# An antibody Fv against a Pseudomonas conjugal transfer protein

The site on this Pseudomonas conjugal transfer protein posed a mixed chemical problem. Its helices and glycine- and proline-rich loops placed nonpolar surface beside amides, charges and backbone groups, which are costly to bury without a partner. All structures and outcomes below came from computation, and no affinity was measured.

Target sequence: MKKIISASLVAIALATQTTTAFAKDPCETVLCMAGMLQGKGIVSGCSGPVSDFFDIVKKKKGKFKPSATQDARRQFVNQCPTPGGWGDKIADKYGQLRG

Starting Fv: VH: QVQLVQSGAEVKKPGSSVKVSCKASGGVKKMNLKSWVRQAPGQGLEYLGEVIFDVDTSNYNKKFKGRVTITADKSTSTAYMELSSLRSEDTAVYYCARFEIGSGKYYAMFDYWGQGTMVTVSS VL: DVVMTQSPLSLPVTLGQPASISCRSSQSLSVSNGAQYLNWFQQRPGQSPRRLIYKVSDRDSGVPDRFSGSGSGTDFTLKISRVEAEDVGVYYCMQLSVDPLTFGQGTKLEIK

Folding the sequences together gives this model.
Amino acid sequence: MKKIISASLVAIALATQTTTAFAKDPCETVLCMAGMLQGKGIVSGCSGPVSDFFDIVKKKKGKFKPSATQDARRQFVNQCPTPGGWGDKIADKYGQLRG
Amino acid sequence: QVQLVQSGAEVKKPGSSVKVSCKASGGVKKMNLKSWVRQAPGQGLEYLGEVIFDVDTSNYNKKFKGRVTITADKSTSTAYMELSSLRSEDTAVYYCARFEIGSGKYYAMFDYWGQGTMVTVSS
Amino acid sequence: DVVMTQSPLSLPVTLGQPASISCRSSQSLSVSNGAQYLNWFQQRPGQSPRRLIYKVSDRDSGVPDRFSGSGSGTDFTLKISRVEAEDVGVYYCMQLSVDPLTFGQGTKLEIK
Repeated sequence: MKKIISASLVAIALATQTTTAFAKDPCETVLCMAGMLQGKGIVSGCSGPVSDFFDIVKKKKGKFKPSATQDARRQFVNQCPTPGGWGDKIADKYGQLRG
Repeated sequence: QVQLVQSGAEVKKPGSSVKVSCKASGGVKKMNLKSWVRQAPGQGLEYLGEVIFDVDTSNYNKKFKGRVTITADKSTSTAYMELSSLRSEDTAVYYCARFEIGSGKYYAMFDYWGQGTMVTVSS
Repeated sequence: DVVMTQSPLSLPVTLGQPASISCRSSQSLSVSNGAQYLNWFQQRPGQSPRRLIYKVSDRDSGVPDRFSGSGSGTDFTLKISRVEAEDVGVYYCMQLSVDPLTFGQGTKLEIK
């Protein structure tokens, strides 16, 4: 019985169905960026969630649109139900930055 | 198994302060919030505030502005709530609760609660 | 602050009969993404609160399917299809859409 019957070849084919990319999590972004607002910098494990915020960019005819970018970033972080208005504070301070 | 264990009951005089601890055990995920809620005898539940555990960043109910301080020590998995300028109406059971996030199902939780800490304020 | 008003405050129920608890908010709990952050808790005598329902209608793991939540906007309902002896306690709604977080006054469920 040759390689064709090997269950390991079937398992390898199934293993190429790897995990899908994780969706962005607005709550992780809020938790991480609340620390930035209070001067704690970007703590361990927060580079990804912070990048999720800054990767939201709006352009028109190739030009960065600060106000539209801030609005999109605000909409993203305000999906998180955490109290204290953290989403608005984050968007107010960081929402128009190029990243 | 996740457990939230609070410090023991306290009897305090008016004008003093109390500090209640809440230790998580049994595997604590990063990016947890620890929230504090109180319940006066025979009364309902009242939110005090929370701390974002991994960044030790707090939010407070404005009703308690200037009197409550909530902190976290991630190295010991412990949150603290300190209430100052105690009055008799601060007599209550104080609970900590967990808010776990990181997936869509966890956005609006209070899934684990501590056993409660009775704080009695009397002359 | 958002005021959460529960009705009734006292709910005597015969074993095996349905129960319904209303929770009304002083403003809409819908946020910009259309979600509504409304939880229900059960507090048995002498115990800490236990979460039953989150996001209006999502049942926690281990909560019997006789418990259900529904509603939108300002009006929300917890239903128990058949009340059992272990259901005795106080039930609270809680909104998490608006800072500060606020609870209803509680509904005491008793067996007649």

Numbering is sequential along each chain rather than by an antibody scheme. Binder residues carry H: (heavy) or L: (light), and target residues have no prefix. Each mutant was made from, and compared with, the best design so far, called the template.

## H:Gly104Arg + L:Val31Asn

H:Gly104Arg + L:Val31Asn was predicted to boost binding and became the template. Neither original residue had consistently reached the target, whereas the arginine in CDR-H3 grazed Phe22 and Lys24, and the asparagine in CDR-L1 grazed Asn78. Polar side chains may have suited these edges, though such faint contacts explained little.

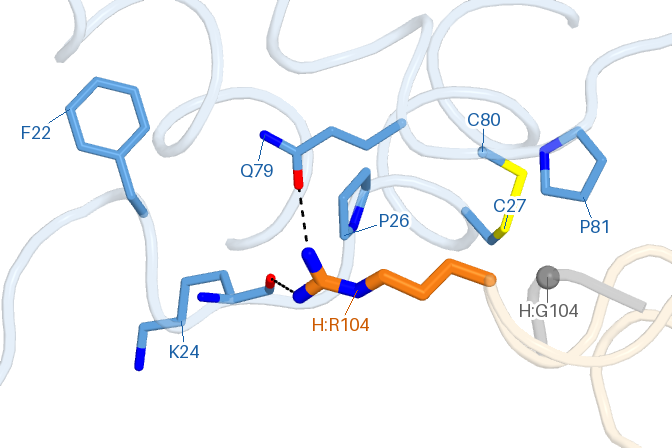
H:Gly104Arg near Phe22, Lys24 and Gln79, with the old side chain (gray) overlaid on the new model, the new side chain orange and target residues blue. Here and below, any dashes link polar atoms that lie close in one sampled model; only those that persist from model to model count as bonds in the text.

## H:Phe99Ser + H:Ser103Gln

The modelled interaction got much weaker with H:Phe99Ser + H:Ser103Gln, and the mutant could not be placed reliably. H:Phe99 had rested against Pro83, while H:Ser103 had no stable partner. Losing an aromatic surface against proline was a plausible cause.

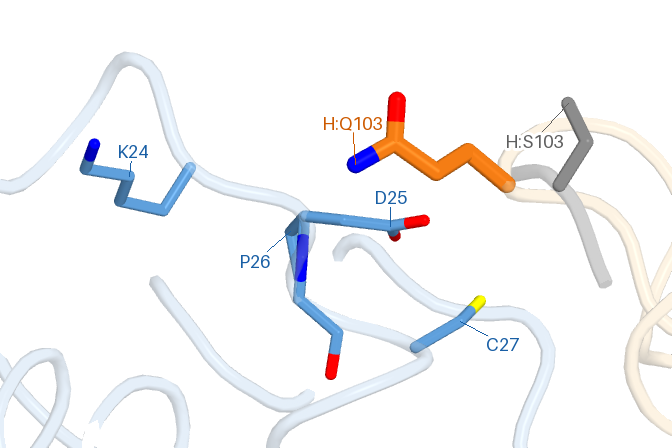
H:Ser103Gln superposed on the template complex, near Lys24, Asp25, Pro26 and Cys27.

## H:Ile52Leu + H:Ser58Val

Predicted binding fell steeply with H:Ile52Leu + H:Ser58Val. In the template's CDR-H2, H:Ile52 lay against Leu31 and Trp86, and H:Ser58 skimmed Gln38. The mutant gave no dependable complex, leaving the cause unresolved.

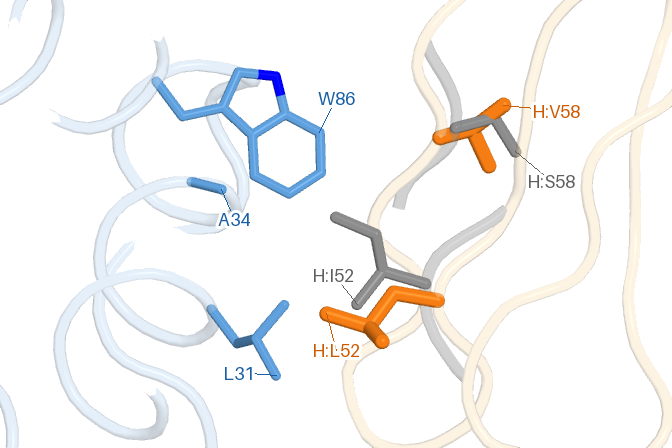
H:Ile52Leu + H:Ser58Val superposed on the template complex, with Leu31, Ala34 and Trp86.

## H:Met31Tyr + L:Leu101Arg

H:Met31Tyr + L:Leu101Arg greatly diminished predicted binding and left the mutant's placement uncertain. H:Met31 had contacted Leu31. L:Leu101 lacked a steady partner in this template but had met Pro83 in the starting design, so arginine may have brought an unpaired charge near nonpolar surface.

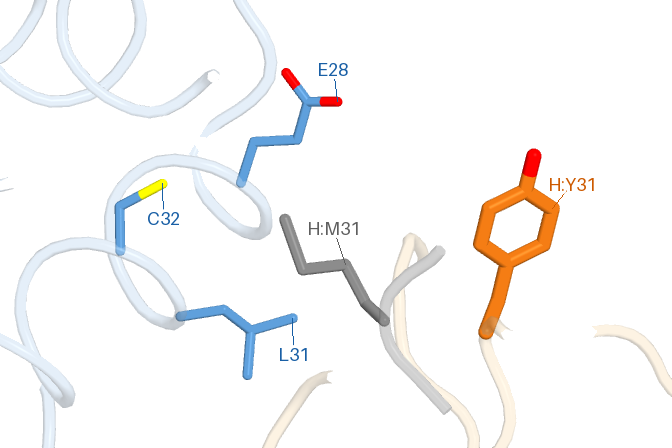
H:Met31Tyr superposed on the template complex, beside Glu28, Leu31 and Cys32.

## L:Ser32Glu + L:Asp99Arg

With L:Ser32Glu + L:Asp99Arg, the modelled interaction became far weaker, and no trustworthy arrangement emerged. L:Ser32 had touched Arg74 and hydrogen-bonded to Asn78, while L:Asp99 had met Gly84 and formed a salt bridge with Lys89. Reversing the charge beside that lysine probably introduced repulsion, and glutamate may have been too long for the serine's bond.

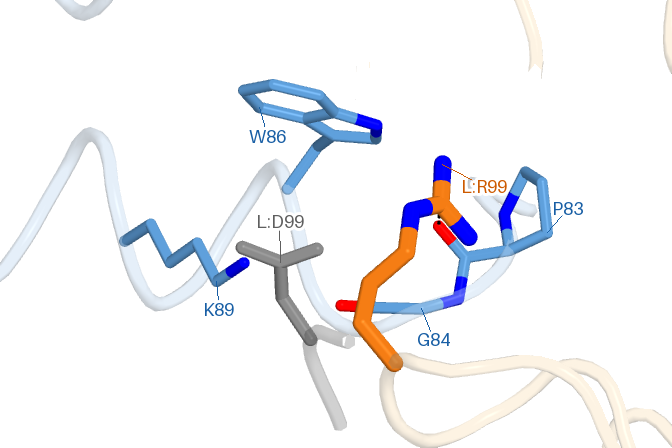
L:Asp99Arg with Pro83, Gly84, Trp86 and Lys89.

## L:Asn33Ser + L:Tyr37Phe

The CDR-L1 pair L:Asn33Ser + L:Tyr37Phe strengthened the modelled interaction and was carried forward. Where asparagine had met only Gln75, serine also reached Asn78 and Gln79 and hydrogen-bonded to the Asn78 backbone. Phenylalanine kept the Pro81 contact and added Gln79 and Cys80. Trimming the side chains may have let the loop settle closer.

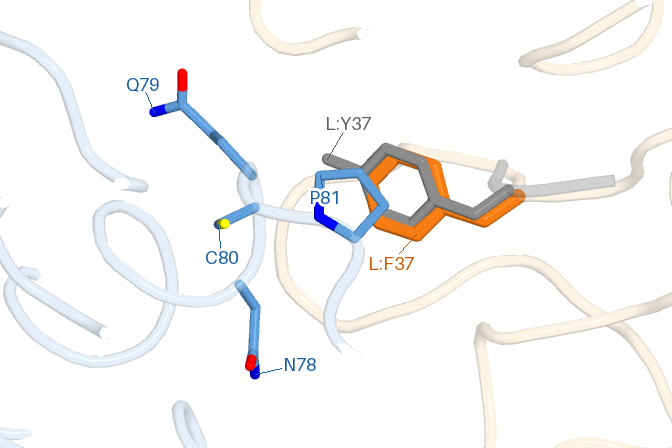
L:Tyr37Phe near Gln79, Cys80 and Pro81, with the previous binder overlaid on the new model.

## L:Ser33Lys + L:Phe37Tyr

A large loss of predicted binding followed L:Ser33Lys + L:Phe37Tyr, with no reliable complex. Tyrosine had been accommodated beside Pro81 earlier, so suspicion fell more on lysine, which may not have fitted the serine's place among Gln75, Asn78 and Gln79.

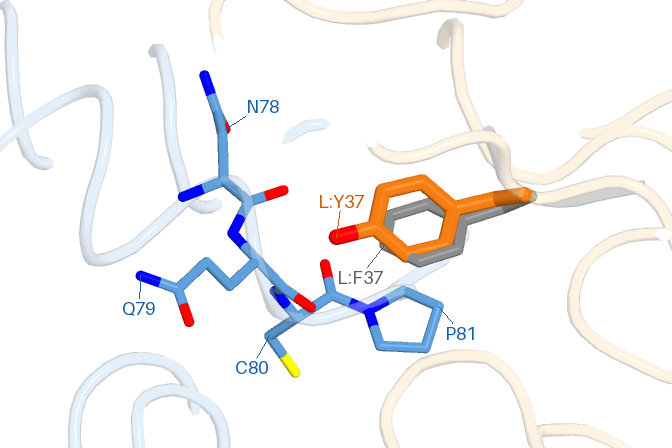
L:Phe37Tyr superposed on the template complex, beside Asn78, Gln79, Cys80 and Pro81.

## H:Thr57Ser + H:Ile101Phe

H:Thr57Ser + H:Ile101Phe was predicted to diminish binding. Serine retained Gln38 but lost Ala34 and Trp86, consistent with removal of threonine's methyl group. Phenylalanine kept Leu31 and added Cys27. Elsewhere, the H:Glu50 bond to the Gly84 backbone and the H:Asp56 salt bridge to Lys40 disappeared, and L:Ser32 traded its Arg74 contact for a hydrogen bond to Asp88, suggesting a wider shift.

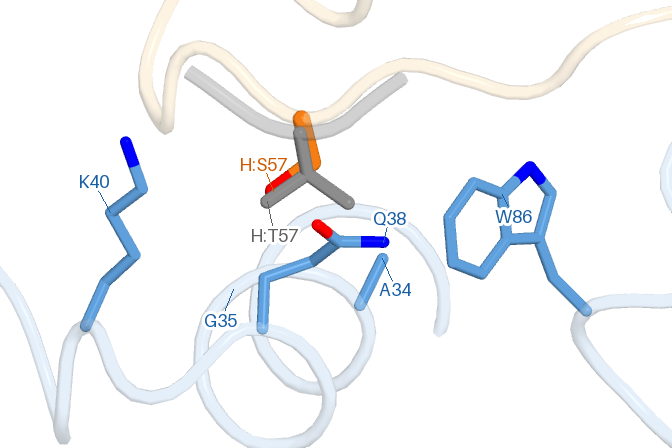
H:Thr57Ser with Ala34, Gln38 and Trp86.

## H:Met31Val + H:Asp56Ile

The modelled interaction got weaker with H:Met31Val + H:Asp56Ile. Valine still touched Leu31, as methionine had. Isoleucine made a backbone hydrogen bond with Lys40 but could not reproduce the aspartate's salt bridge, a likely part of the cost.

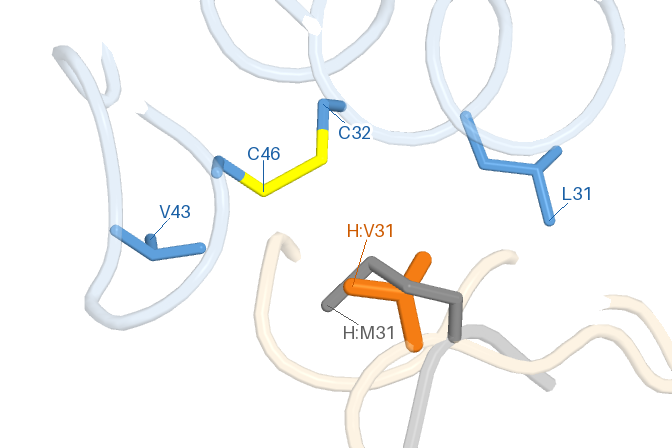
H:Met31Val with Leu31, Cys32, Val43 and Cys46.

## H:Asp56Lys + H:Tyr107Arg

H:Asp56Lys + H:Tyr107Arg sharply reduced predicted binding. The salt bridge to Lys40 gave way to a glancing contact between like charges, and arginine abandoned the tyrosine's place on Pro81. H:Tyr106 picked up that proline, but L:Leu96 lost it, and H:Glu50 lost its bond to Gly84. Either new positive charge could have been responsible.

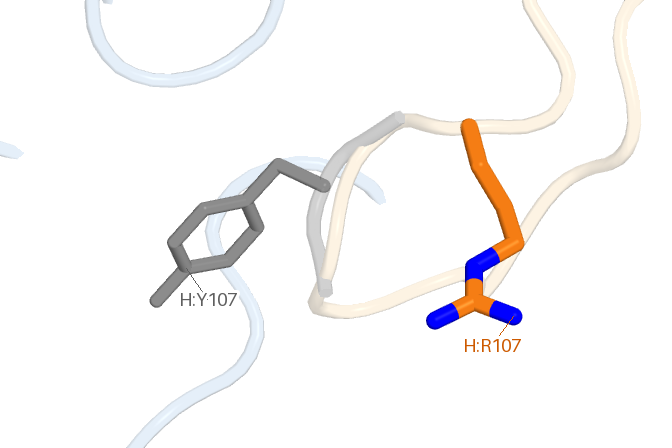
H:Tyr107Arg, with the template overlaid on the new model and no target residue near enough to draw.

## H:Glu50Leu + L:Phe37Ile

Binding was predicted to diminish with H:Glu50Leu + L:Phe37Ile. Glutamate had touched Pro83 and hydrogen-bonded to Trp86 and the Gly84 backbone, whereas leucine, lacking side-chain acceptors, only brushed Trp86. Isoleucine kept Pro81 but exchanged Gln79 and Cys80 for Thr82. H:Val55 also left Gly35, and H:Asn59 lost Gly84 and Lys89, suggesting that the surrounding network had loosened.

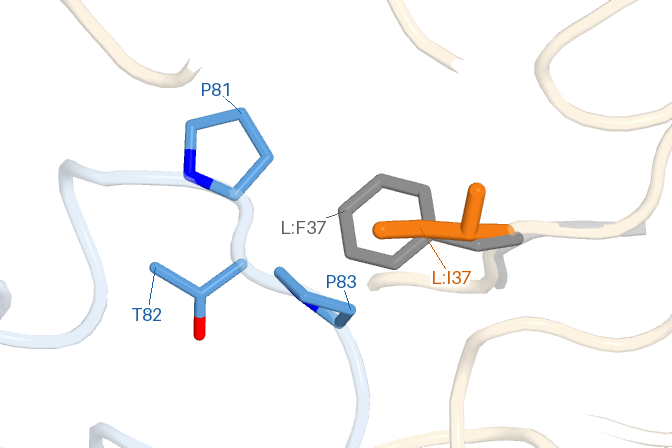
L:Phe37Ile near Pro81, Thr82 and Pro83, with the template overlaid on the new model.

## H:Ile52Leu + H:Ser58Val on the newer template

Repeated on the newer template, H:Ile52Leu + H:Ser58Val weakened the modelled interaction, this time with interpretable contacts. Leucine held Leu31 and added Trp86. Valine lost the backbone hydrogen bond that H:Ser58 had made with Gln38, and H:Val55 parted from Val43. A branched residue at H:58 may have disturbed the local backbone.

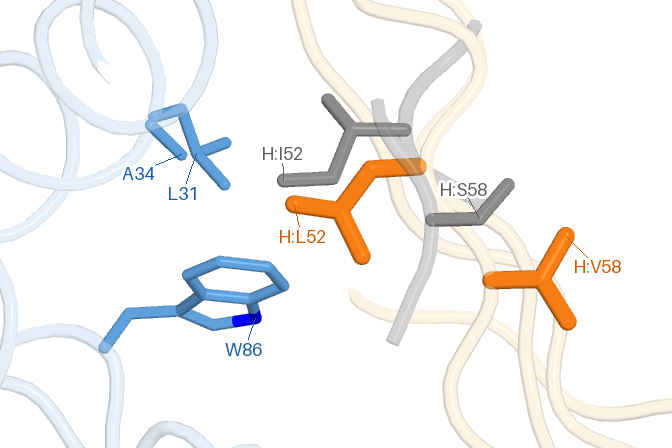
H:Ile52Leu + H:Ser58Val with Leu31, Ala34 and Trp86.

## H:Ile52Leu + H:Arg104His

H:Ile52Leu + H:Arg104His left predicted binding essentially unchanged and was not adopted. Leucine again met Leu31 and Trp86, H:Val55 gained Leu31, and histidine lost the arginine's contact with Phe22. Unless opposing effects cancelled, leucine was tolerated, pointing to H:Ser58Val as the earlier liability.

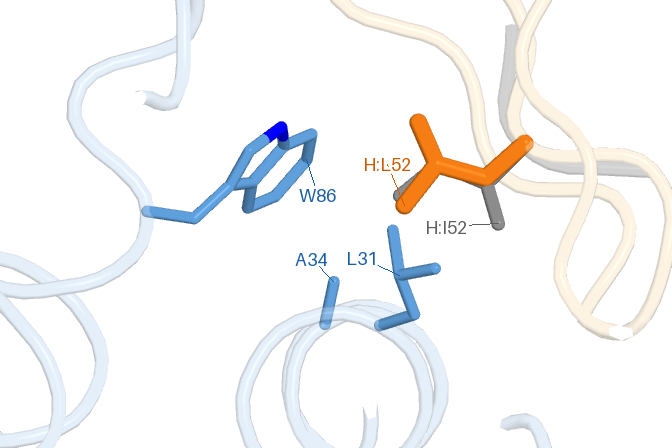
H:Ile52Leu with Leu31, Ala34 and Trp86.

## H:Thr57Asp + H:Tyr107Gly

After H:Thr57Asp + H:Tyr107Gly, the modelled interaction was far weaker and its geometry uncertain. Threonine had sat among Ala34, Gln38 and Trp86, probably a poor setting for a carboxylate. Glycine also removed the ring that had covered Pro81.

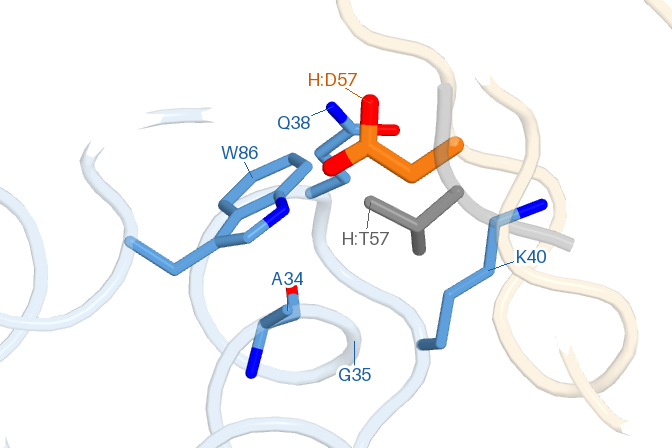
H:Thr57Asp superposed on the template complex, near Ala34, Gln38 and Trp86.

## H:Ser58Thr + L:Phe37Leu

H:Ser58Thr + L:Phe37Leu was predicted to diminish binding greatly. Threonine preserved the backbone bond with Gln38, but leucine held only Pro81, giving up Gln79 and Cys80. H:Glu50 lost its bond to Gly84, and H:Asn59 its contact there. As with isoleucine, an aliphatic side chain at L:37 seemed a poor substitute for a flat ring.

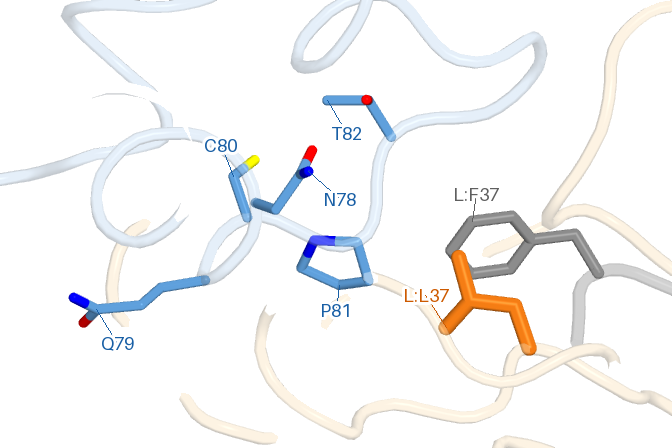
L:Phe37Leu with Gln79, Cys80, Pro81 and Thr82.

## H:Leu33Ser + H:Val55Ile

Predicted binding declined with H:Leu33Ser + H:Val55Ile. Serine gave up a marginal contact with Leu31. Isoleucine kept Gly35 and reached Leu31 and Ala34 instead of Val43, while H:Met31 and H:Ile52 lost Leu31 and H:Thr57 lost Ala34. The larger residue may simply have displaced its neighbours.

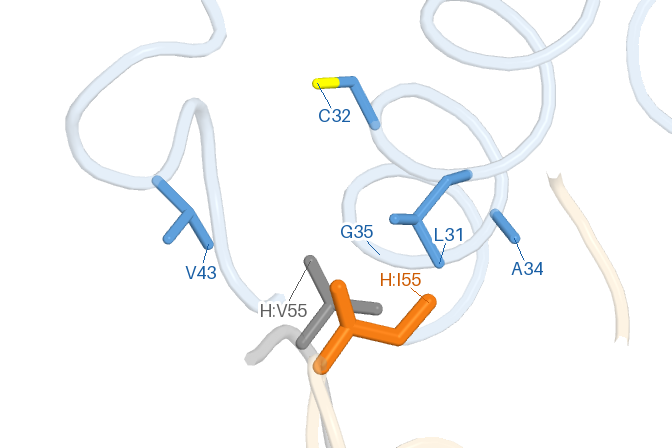
H:Val55Ile with Leu31, Ala34, Gly35 and Val43.

## H:Met31Tyr + L:Leu101Val

H:Met31Tyr + L:Leu101Val made the modelled interaction stronger and was kept. Methionine had touched only Leu31, whereas tyrosine spread from CDR-H1 across Glu28, Leu31, Cys32 and Cys46 and hydrogen-bonded to the Gly45 backbone. Valine preserved the leucine's contact with Pro83. The contacts suggested that tyrosine supplied the gain and that L:Leu101Arg had spoiled its earlier pairing, although the templates differed and neither change was tested alone.

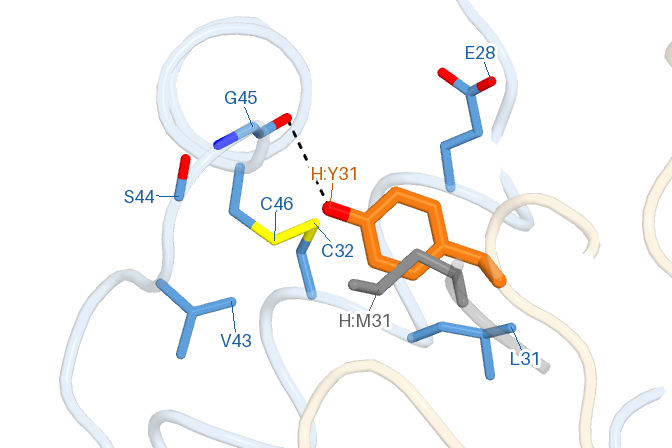
H:Met31Tyr with Glu28, Leu31, Cys32, Gly45 and Cys46.

## The accumulated changes

The best design carried H:Met31Tyr + H:Gly104Arg + L:Val31Asn + L:Asn33Ser + L:Tyr37Phe + L:Leu101Val. Its modelled interaction was far stronger than that of the starting Fv, and its interface was predicted with confidence.

Final Fv: VH: QVQLVQSGAEVKKPGSSVKVSCKASGGVKKYNLKSWVRQAPGQGLEYLGEVIFDVDTSNYNKKFKGRVTITADKSTSTAYMELSSLRSEDTAVYYCARFEIGSRKYYAMFDYWGQGTMVTVSS VL: DVVMTQSPLSLPVTLGQPASISCRSSQSLSNSSGAQFLNWFQQRPGQSPRRLIYKVSDRDSGVPDRFSGSGSGTDFTLKISRVEAEDVGVYYCMQLSVDPVTFGQGTKLEIK

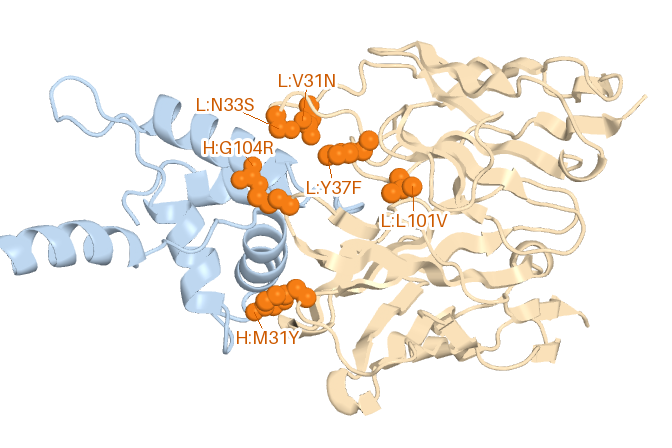
The final complex, with the target pale blue, the binder pale orange and the changed side chains as orange spheres.

## What the predictions favored

Because changes came in pairs, preferences at single positions remained inferences. Around Pro81 and Pro83, the predictions favored aromatic rings at H:99, H:107 and L:37, supported by a modest nonpolar residue at L:101. Along the helix bearing Leu31, they favored tyrosine at H:31, isoleucine or leucine at H:52, valine at H:55 and threonine at H:57.

The preferred polar residues had specific partners: H:Glu50 with Gly84 and Trp86, L:Asp99 and H:Asn59 with Lys89, and H:Ser58 with Gln38. H:Asp56 suited Lys40, although only a backbone bond joined them in the final model. Small polar residues at L:31, L:32 and L:33 hydrogen-bonded to Asn78, while H:Arg104 reached Gln79 but appeared replaceable.

The predictions argued against removing rings from the prolines, placing positive charges beside Lys40 or Lys89, introducing charges at H:57, L:33 or L:101, and replacing hydrogen-bonding residues in CDR-H2 with aliphatic ones.